The target is a GH25 family lysozyme from Clostridium, possibly a single domain of it.

Target sequence: MRGIDISMHNGNINFDSVKNAGYDVVIIKATEGVQYVDPFLGQHYNGAKAAGLNIGFYHFMSEKTDPSQQAVDFWNSIKDKQFNVMPCLDIETNSWGRSSNQITDRCLEFLNKFKALSGLSCM

Starting nanobody, numbered sequentially along the chain: DVQLQESGGGSVQAGGSLTLSCTASGLDVSYTILGWYRQAPGKERELIATILPNGNTAYKDSVQGRFIITRDNTGDNTKSTVTLQMNRLKPEDTAVYYCNTYDEREEERTWGQGTRVTVSS

None of these binders has been made or assayed, and all structures and effects on binding are predictions.

The first mutant, p.Ala58Val/p.Arg105Phe/p.Glu107Trp, ranks worse than the starting nanobody, which serves as the template. It enlarges a small CDR2 side chain and replaces two charged CDR3 residues with aromatic ones. Aromatic rings can bury considerable surface when they have a partner to rest against, but neither template nor mutant has a reliable modelled position on the target, so contacts cannot explain the result.

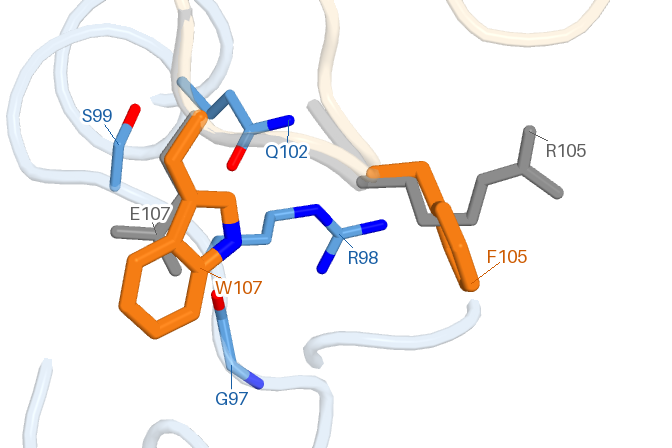
Binder edits p.Arg105Phe/p.Glu107Trp near target Gly97, Arg98, Ser99 and Gln102, with the old binder overlaid on the new pose, old side chains gray, new ones orange and target residues blue. These views use one predicted model apiece and draw its polar contacts as dashes; a bond that most other predictions lack is treated as absent in the text.

The edit p.Tyr102Phe is expected to reduce affinity. This CDR3 change keeps the aromatic ring and removes only the hydroxyl group, and with it the side chain's ability to form hydrogen bonds. The hydroxyl may therefore be useful, although with the binding mode unresolved no partner can be assigned to it.

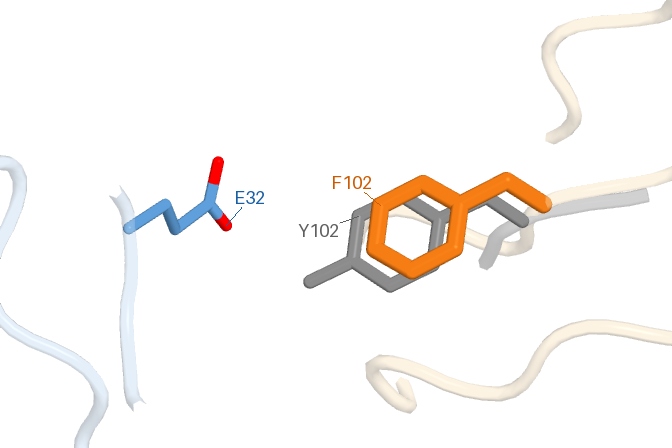
Binder edit p.Tyr102Phe with target Glu32.

With p.Leu52Arg/p.Glu107Asn, the nanobody is less likely to bind, by the model. A hydrophobic CDR2 residue becomes long and positively charged, while CDR3 loses a negative charge. The placement stays uncertain, and the effects of the two edits cannot be separated.

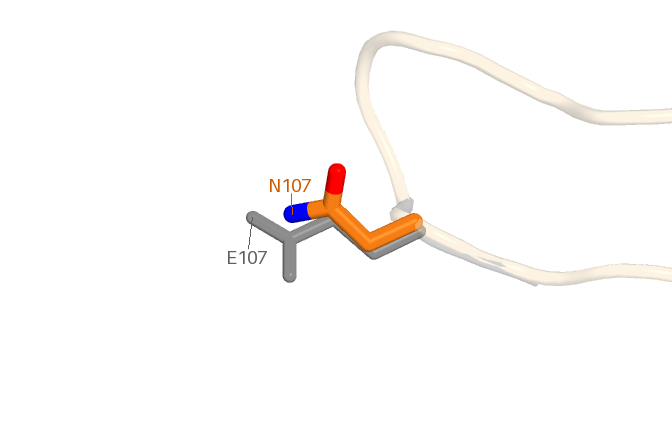
Binder edit p.Glu107Asn, with the old binder overlaid on the new pose and no target residue near enough to draw.

The mutant p.Asn56Ser/p.Tyr59Gly/p.Glu107Leu also ranks worse. In CDR2 it shortens a polar side chain and exchanges an aromatic residue for glycine, which tends to loosen the backbone. In CDR3 it replaces an acid with a hydrocarbon. Any of these could be costly, and there is no dependable complex to decide among them.

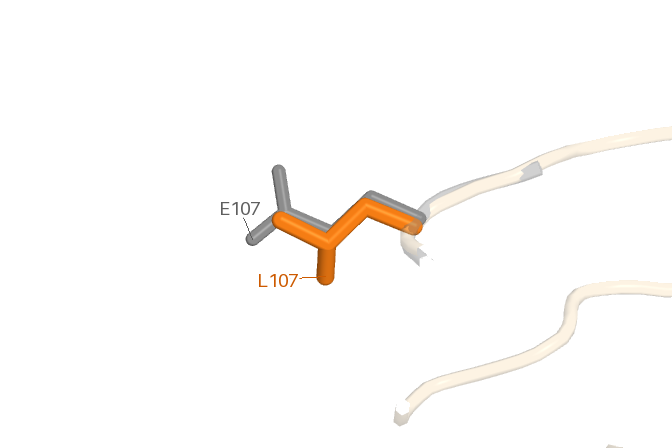
Binder edit p.Glu107Leu, with the old binder superposed on the new pose and no target residue within drawing range.

When p.Glu107Leu is made alone, the modelled interaction gets weaker. This isolates an edit from the preceding mutant: leucine is broadly similar to glutamate in size, but has no charge and cannot accept hydrogen bonds through its side chain. The result suggests that the carboxylate is worth keeping, though the model still offers no trustworthy contacts.

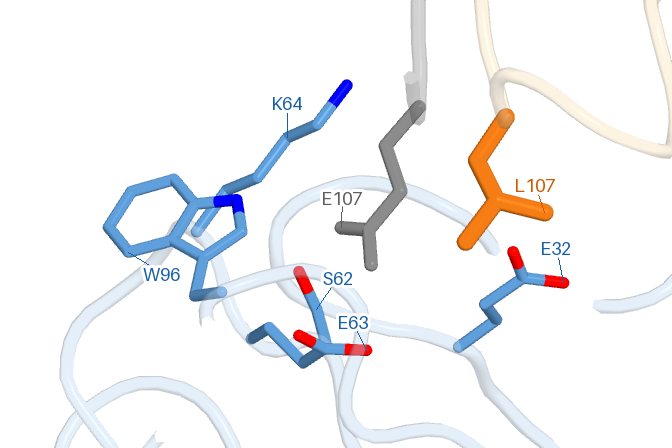
Binder edit p.Glu107Leu among target Glu32, Ser62, Glu63, Lys64 and Trp96.

The pair p.Asn56Val/p.Arg109Glu is expected to lower affinity. Valine removes a hydrogen-bonding amide from CDR2, and glutamate reverses a charge in a CDR3 that is already rich in acidic residues. The nanobody again fails to settle on a site, leaving the cause open.

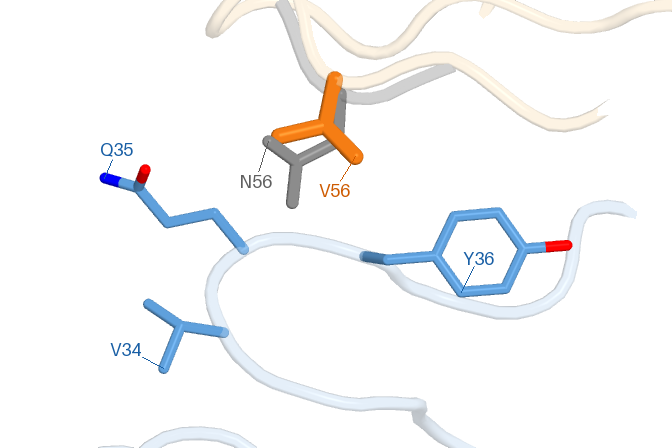
Binder edit p.Asn56Val near target Val34, Gln35 and Tyr36, with the old binder overlaid on the new pose.

The charge reversal p.Glu107Arg ranks worse than the template. Arginine is polar, yet like leucine it fails to substitute for this CDR3 glutamate. A preference for a negative charge or a hydrogen-bond acceptor would fit both results, but this is an inference from chemistry, as the docking remains uncertain.

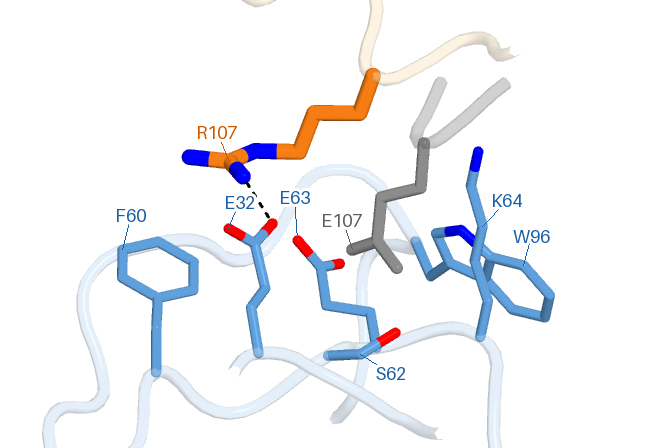
Binder edit p.Glu107Arg with target Glu32, Phe60, Ser62, Glu63, Lys64 and Trp96.

By the model, p.Ala58Tyr/p.Glu104Thr/p.Glu107Leu makes binding less likely. It puts a large ring in CDR2 and removes two acids from CDR3, without producing a well-defined complex. Since p.Glu107Leu is unfavorable by itself, the outcome says little about the other two edits.

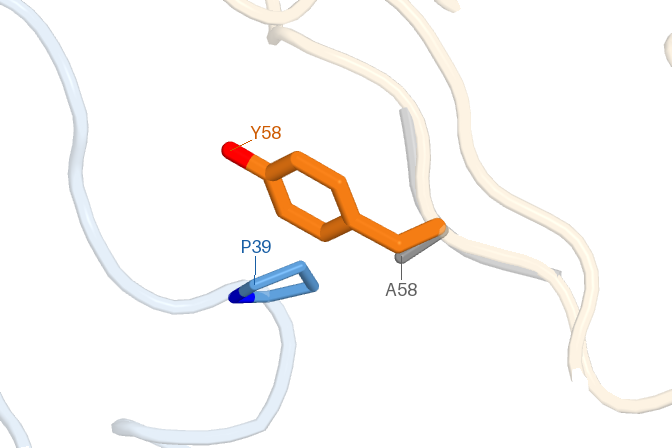
Binder edit p.Ala58Tyr beside target Pro39, with the old binder superposed on the new pose.

The modelled interaction also weakens with p.Leu52Trp/p.Tyr102Trp/p.Arg109Gly. Bulky indole rings enter CDR2 and CDR3, and a long basic side chain gives way to flexible glycine. The added bulk brings no convincing fit to the target, and no single edit can be blamed.

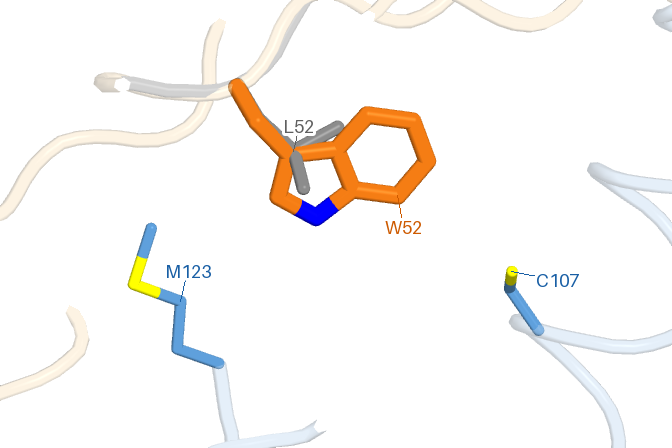
Binder edit p.Leu52Trp near target Cys107 and Met123, with the old binder overlaid on the new pose.

The single edit p.Glu104Arg is expected to reduce affinity. It turns another CDR3 acid into a longer, basic residue. Glutamate is thus preferred here in the starting sequence, although without a credible pose the effects of charge and size cannot be told apart.

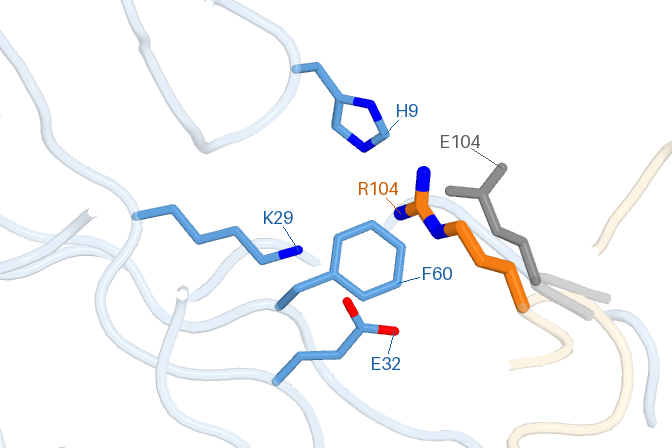
Binder edit p.Glu104Arg with target His9, Lys29, Glu32 and Phe60.

The mutant p.Glu108Arg ranks worse, and the starting nanobody remains the template. Once again there are no reliable contacts to interpret. Taken with the reversals at binder positions 104 and 107, the result suggests that trading this loop's acids for arginine is unhelpful.

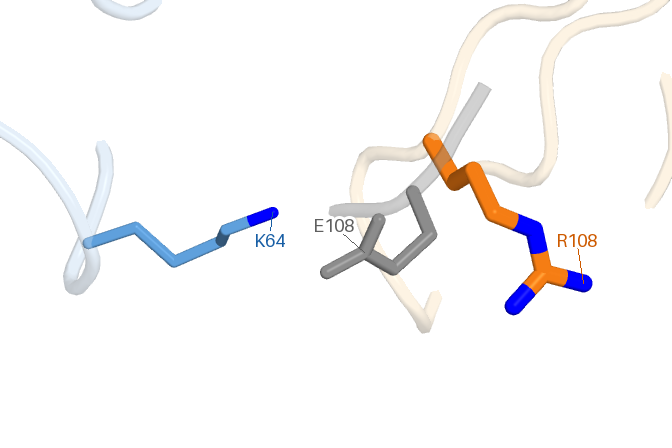
Binder edit p.Glu108Arg beside target Lys64.

The mutant p.Ala58Pro/p.Arg109Met ranks better and becomes the template. Where its predecessor had no settled position, it adopts a defined one. Binder Pro58, in CDR2, rests against target Gly11 and Phe40, while binder Met109, in CDR3, lies against target Tyr36.

Proline restricts the backbone and presents a compact nonpolar ring, which can approach a glycine closely and fits well against an aromatic side chain. Methionine offers a flexible, uncharged surface to the target's tyrosine. Both are plausible contributors, but they arrive together and neither can take the credit alone.

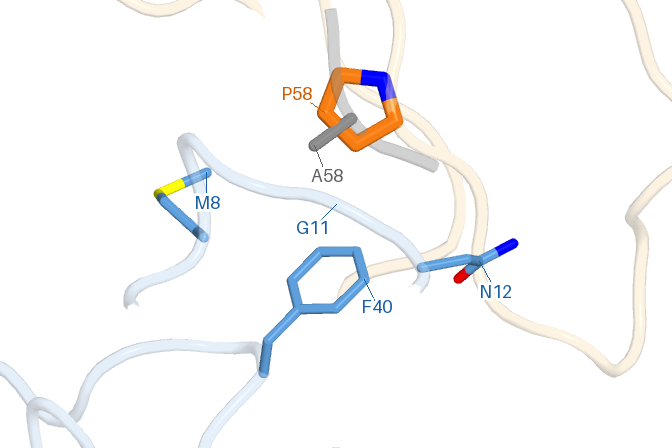
Binder edit p.Ala58Pro with target Met8, Gly11, Asn12 and Phe40.

Adding p.Thr50Ile leaves the expected affinity about the same. Binder Thr50, in CDR2, already touches target Met8, and the larger, nonpolar isoleucine keeps that contact while also reaching target Phe40. Elsewhere, however, binder Gln64 loses its hydrogen bond to target Asn12. The gain and loss may offset each other, and the template is unchanged.

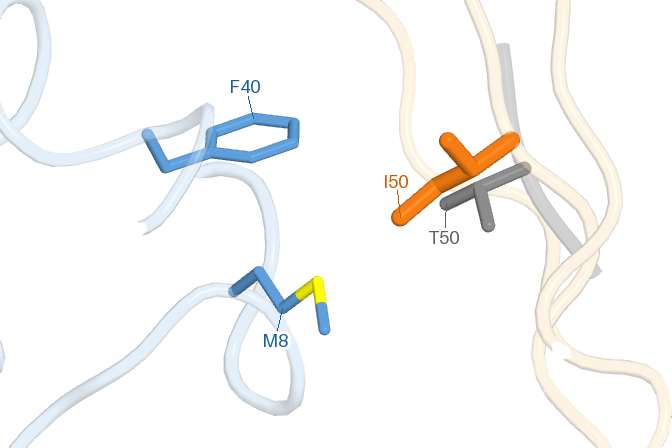
Binder edit p.Thr50Ile with target Met8 and Phe40.

With p.Thr50Ile/p.Leu52Val/p.Thr57Ile, all in CDR2, the modelled interaction gets much stronger, and all three edits pass into the template. Binder Ile50 again spans target Met8 and Phe40. Binder Val52 preserves the contact that leucine made with target His9, using a shorter side chain. Binder Ile57 only grazes target Asn12, where threonine had no consistent contact at all.

Further changes appear at unedited positions. Binder Asn54 and Asn56 gain hydrogen bonds to the backbone of target His9, and the backbone of binder Tyr59 gains one to target Gln43. One reading is that the smaller residue at position 52 lets the loop seat more closely, bringing these polar groups into range. Because p.Thr50Ile alone is neutral, the gain appears to need one or both of the other edits, possibly acting together with it.

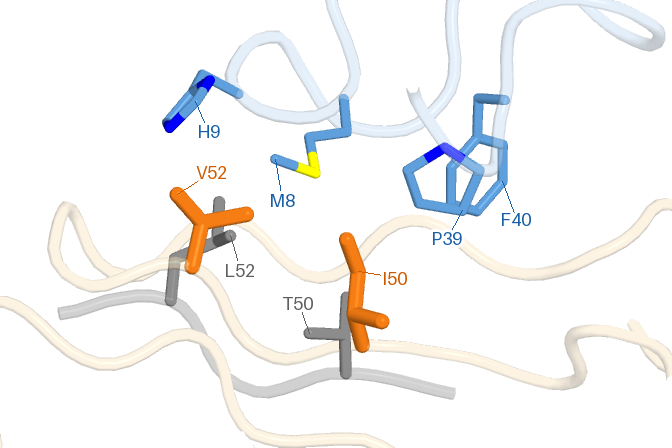
Binder edits p.Thr50Ile/p.Leu52Val with target Met8, His9, Pro39 and Phe40.

The edit p.Tyr102Asp is expected to reduce affinity sharply and is not kept. In the template, binder Tyr102 hydrogen-bonds to target Glu32 and packs against target Tyr36, whereas the mutant no longer has a dependable binding mode. Aspartate lacks the ring and would bring a negative charge toward the target's glutamate. The earlier setback with phenylalanine, although seen before a pose was established, is consistent with this position needing the hydroxyl as well as the ring.

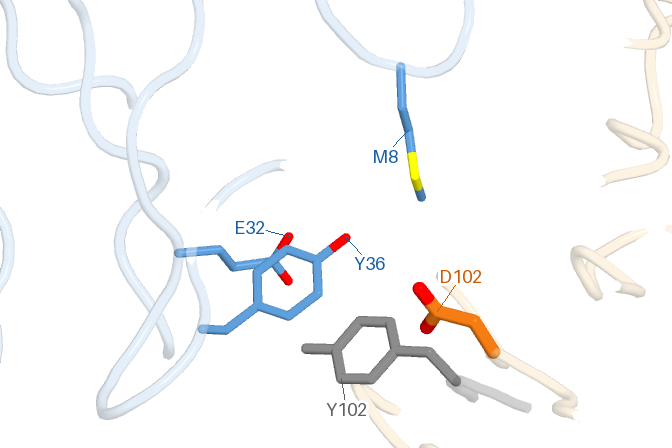
Binder edit p.Tyr102Asp with target Met8, Glu32 and Tyr36.

The mutant p.Val52Thr/p.Tyr59Arg/p.Met109Phe ranks far worse, so the template stands. The defined pose disappears, and with it the evidence for binder Val52 against target His9, binder Met109 against target Tyr36, and the backbone hydrogen bonds from binder Tyr59 to target Asn12 and Gln43.

Threonine makes a packing position more polar, and phenylalanine replaces an adaptable chain with a rigid ring. Arginine could in principle make the same backbone bonds as tyrosine, so any harm from that edit may be indirect, through loop shape or charge. Which change matters most is unresolved.

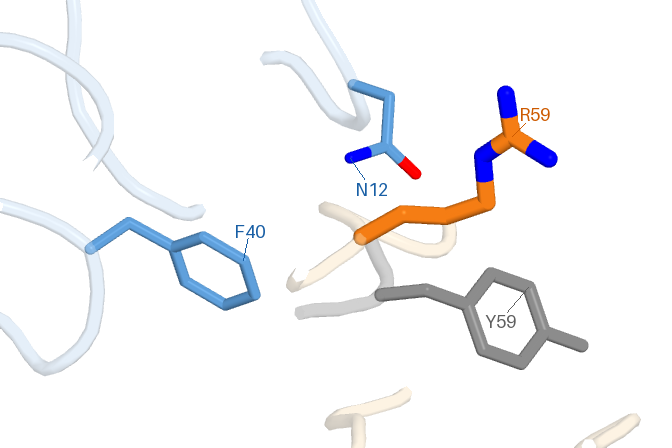
Binder edit p.Tyr59Arg near target Asn12 and Phe40, with the mutant overlaid on the template's pose.

The edit p.Met109Gln is expected to enhance affinity and is carried forward. Glutamine packs against target Tyr36 as methionine did, and binder Tyr37, in the framework, gains a contact with target Pro39. Glutamine has a similar reach but ends in a neutral amide, which may suit a partly exposed site. No new hydrogen bond appears for it, so the contacts explain the improvement only in part.

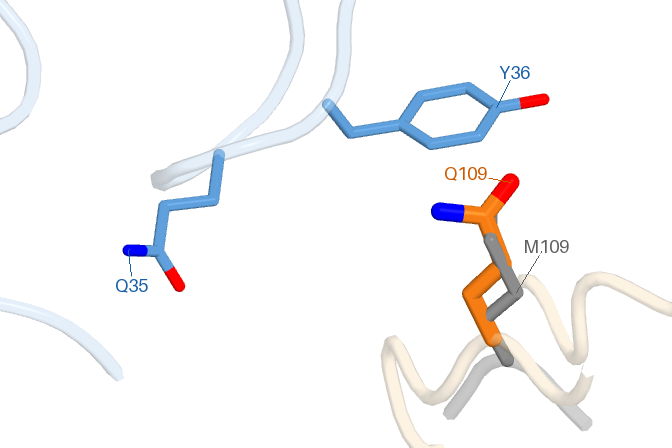
Binder edit p.Met109Gln with target Gln35 and Tyr36.

This last template is the best design overall. Relative to the starting nanobody it carries p.Thr50Ile/p.Leu52Val/p.Thr57Ile/p.Ala58Pro/p.Arg109Gln, ranks far better, and has a confidently predicted interface.

Final sequence: DVQLQESGGGSVQAGGSLTLSCTASGLDVSYTILGWYRQAPGKERELIAIIVPNGNIPYKDSVQGRFIITRDNTGDNTKSTVTLQMNRLKPEDTAVYYCNTYDEREEEQTWGQGTRVTVSS

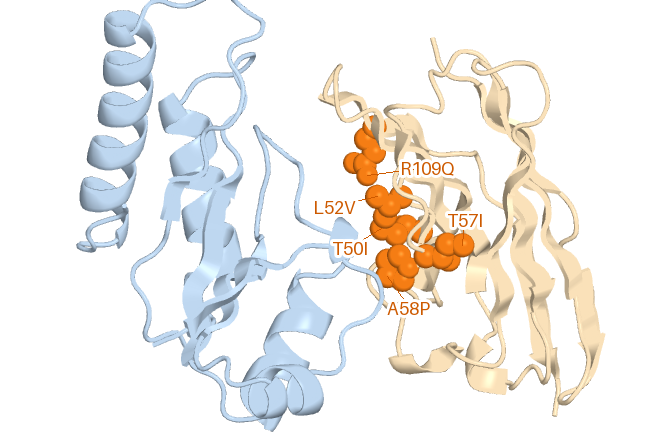
The whole final complex, with the target pale blue, the binder pale orange and side chains that differ from the start shown as orange spheres.

The predictions favor a binder that covers the target's nonpolar patch of Met8, Pro39 and Phe40 with closely fitting side chains. Binder Ile33 and Ile50 meet target Met8, framework residues Tyr37 and Leu47 meet target Pro39, and binder Leu47, Ile50 and Pro58 gather around target Phe40. Compact nonpolar residues feature in the favored CDR2, with Val52 against target His9 and Pro58 also against target Gly11 and Asn12. Hydrogen bonds complete this region: the binder's asparagines at 54 and 56 engage the backbone of His9 in a target helix, while the backbone of binder Tyr59 engages target Asn12 and Gln43, the latter also held by binder Asp61.

In CDR3, the model favors tyrosine at 102, supplying a hydrogen bond to target Glu32 and a ring against target Tyr36, and an uncharged, flexible residue at 109, with glutamine preferred to methionine. It also favors keeping the glutamates. Binder Glu107 hydrogen-bonds to target Ser62 and lies against target Lys64, which also bonds to the backbone of binder Glu106. Binder Glu104 hydrogen-bonds to target His9, despite sitting near the like charge of target Glu32.

The clearest thing to avoid is an acid at binder position 102. Removing that tyrosine's hydroxyl, placing leucine at 107, or placing arginine at 104, 107 or 108 is also disfavored, though these edits were examined only in the starting sequence. Large residues at 52 and 58 appear only in lower-ranking combinations, so the case against them is tentative. Overall, the predictions favor snug nonpolar packing and well-placed hydrogen bonds over added bulk or positive charge.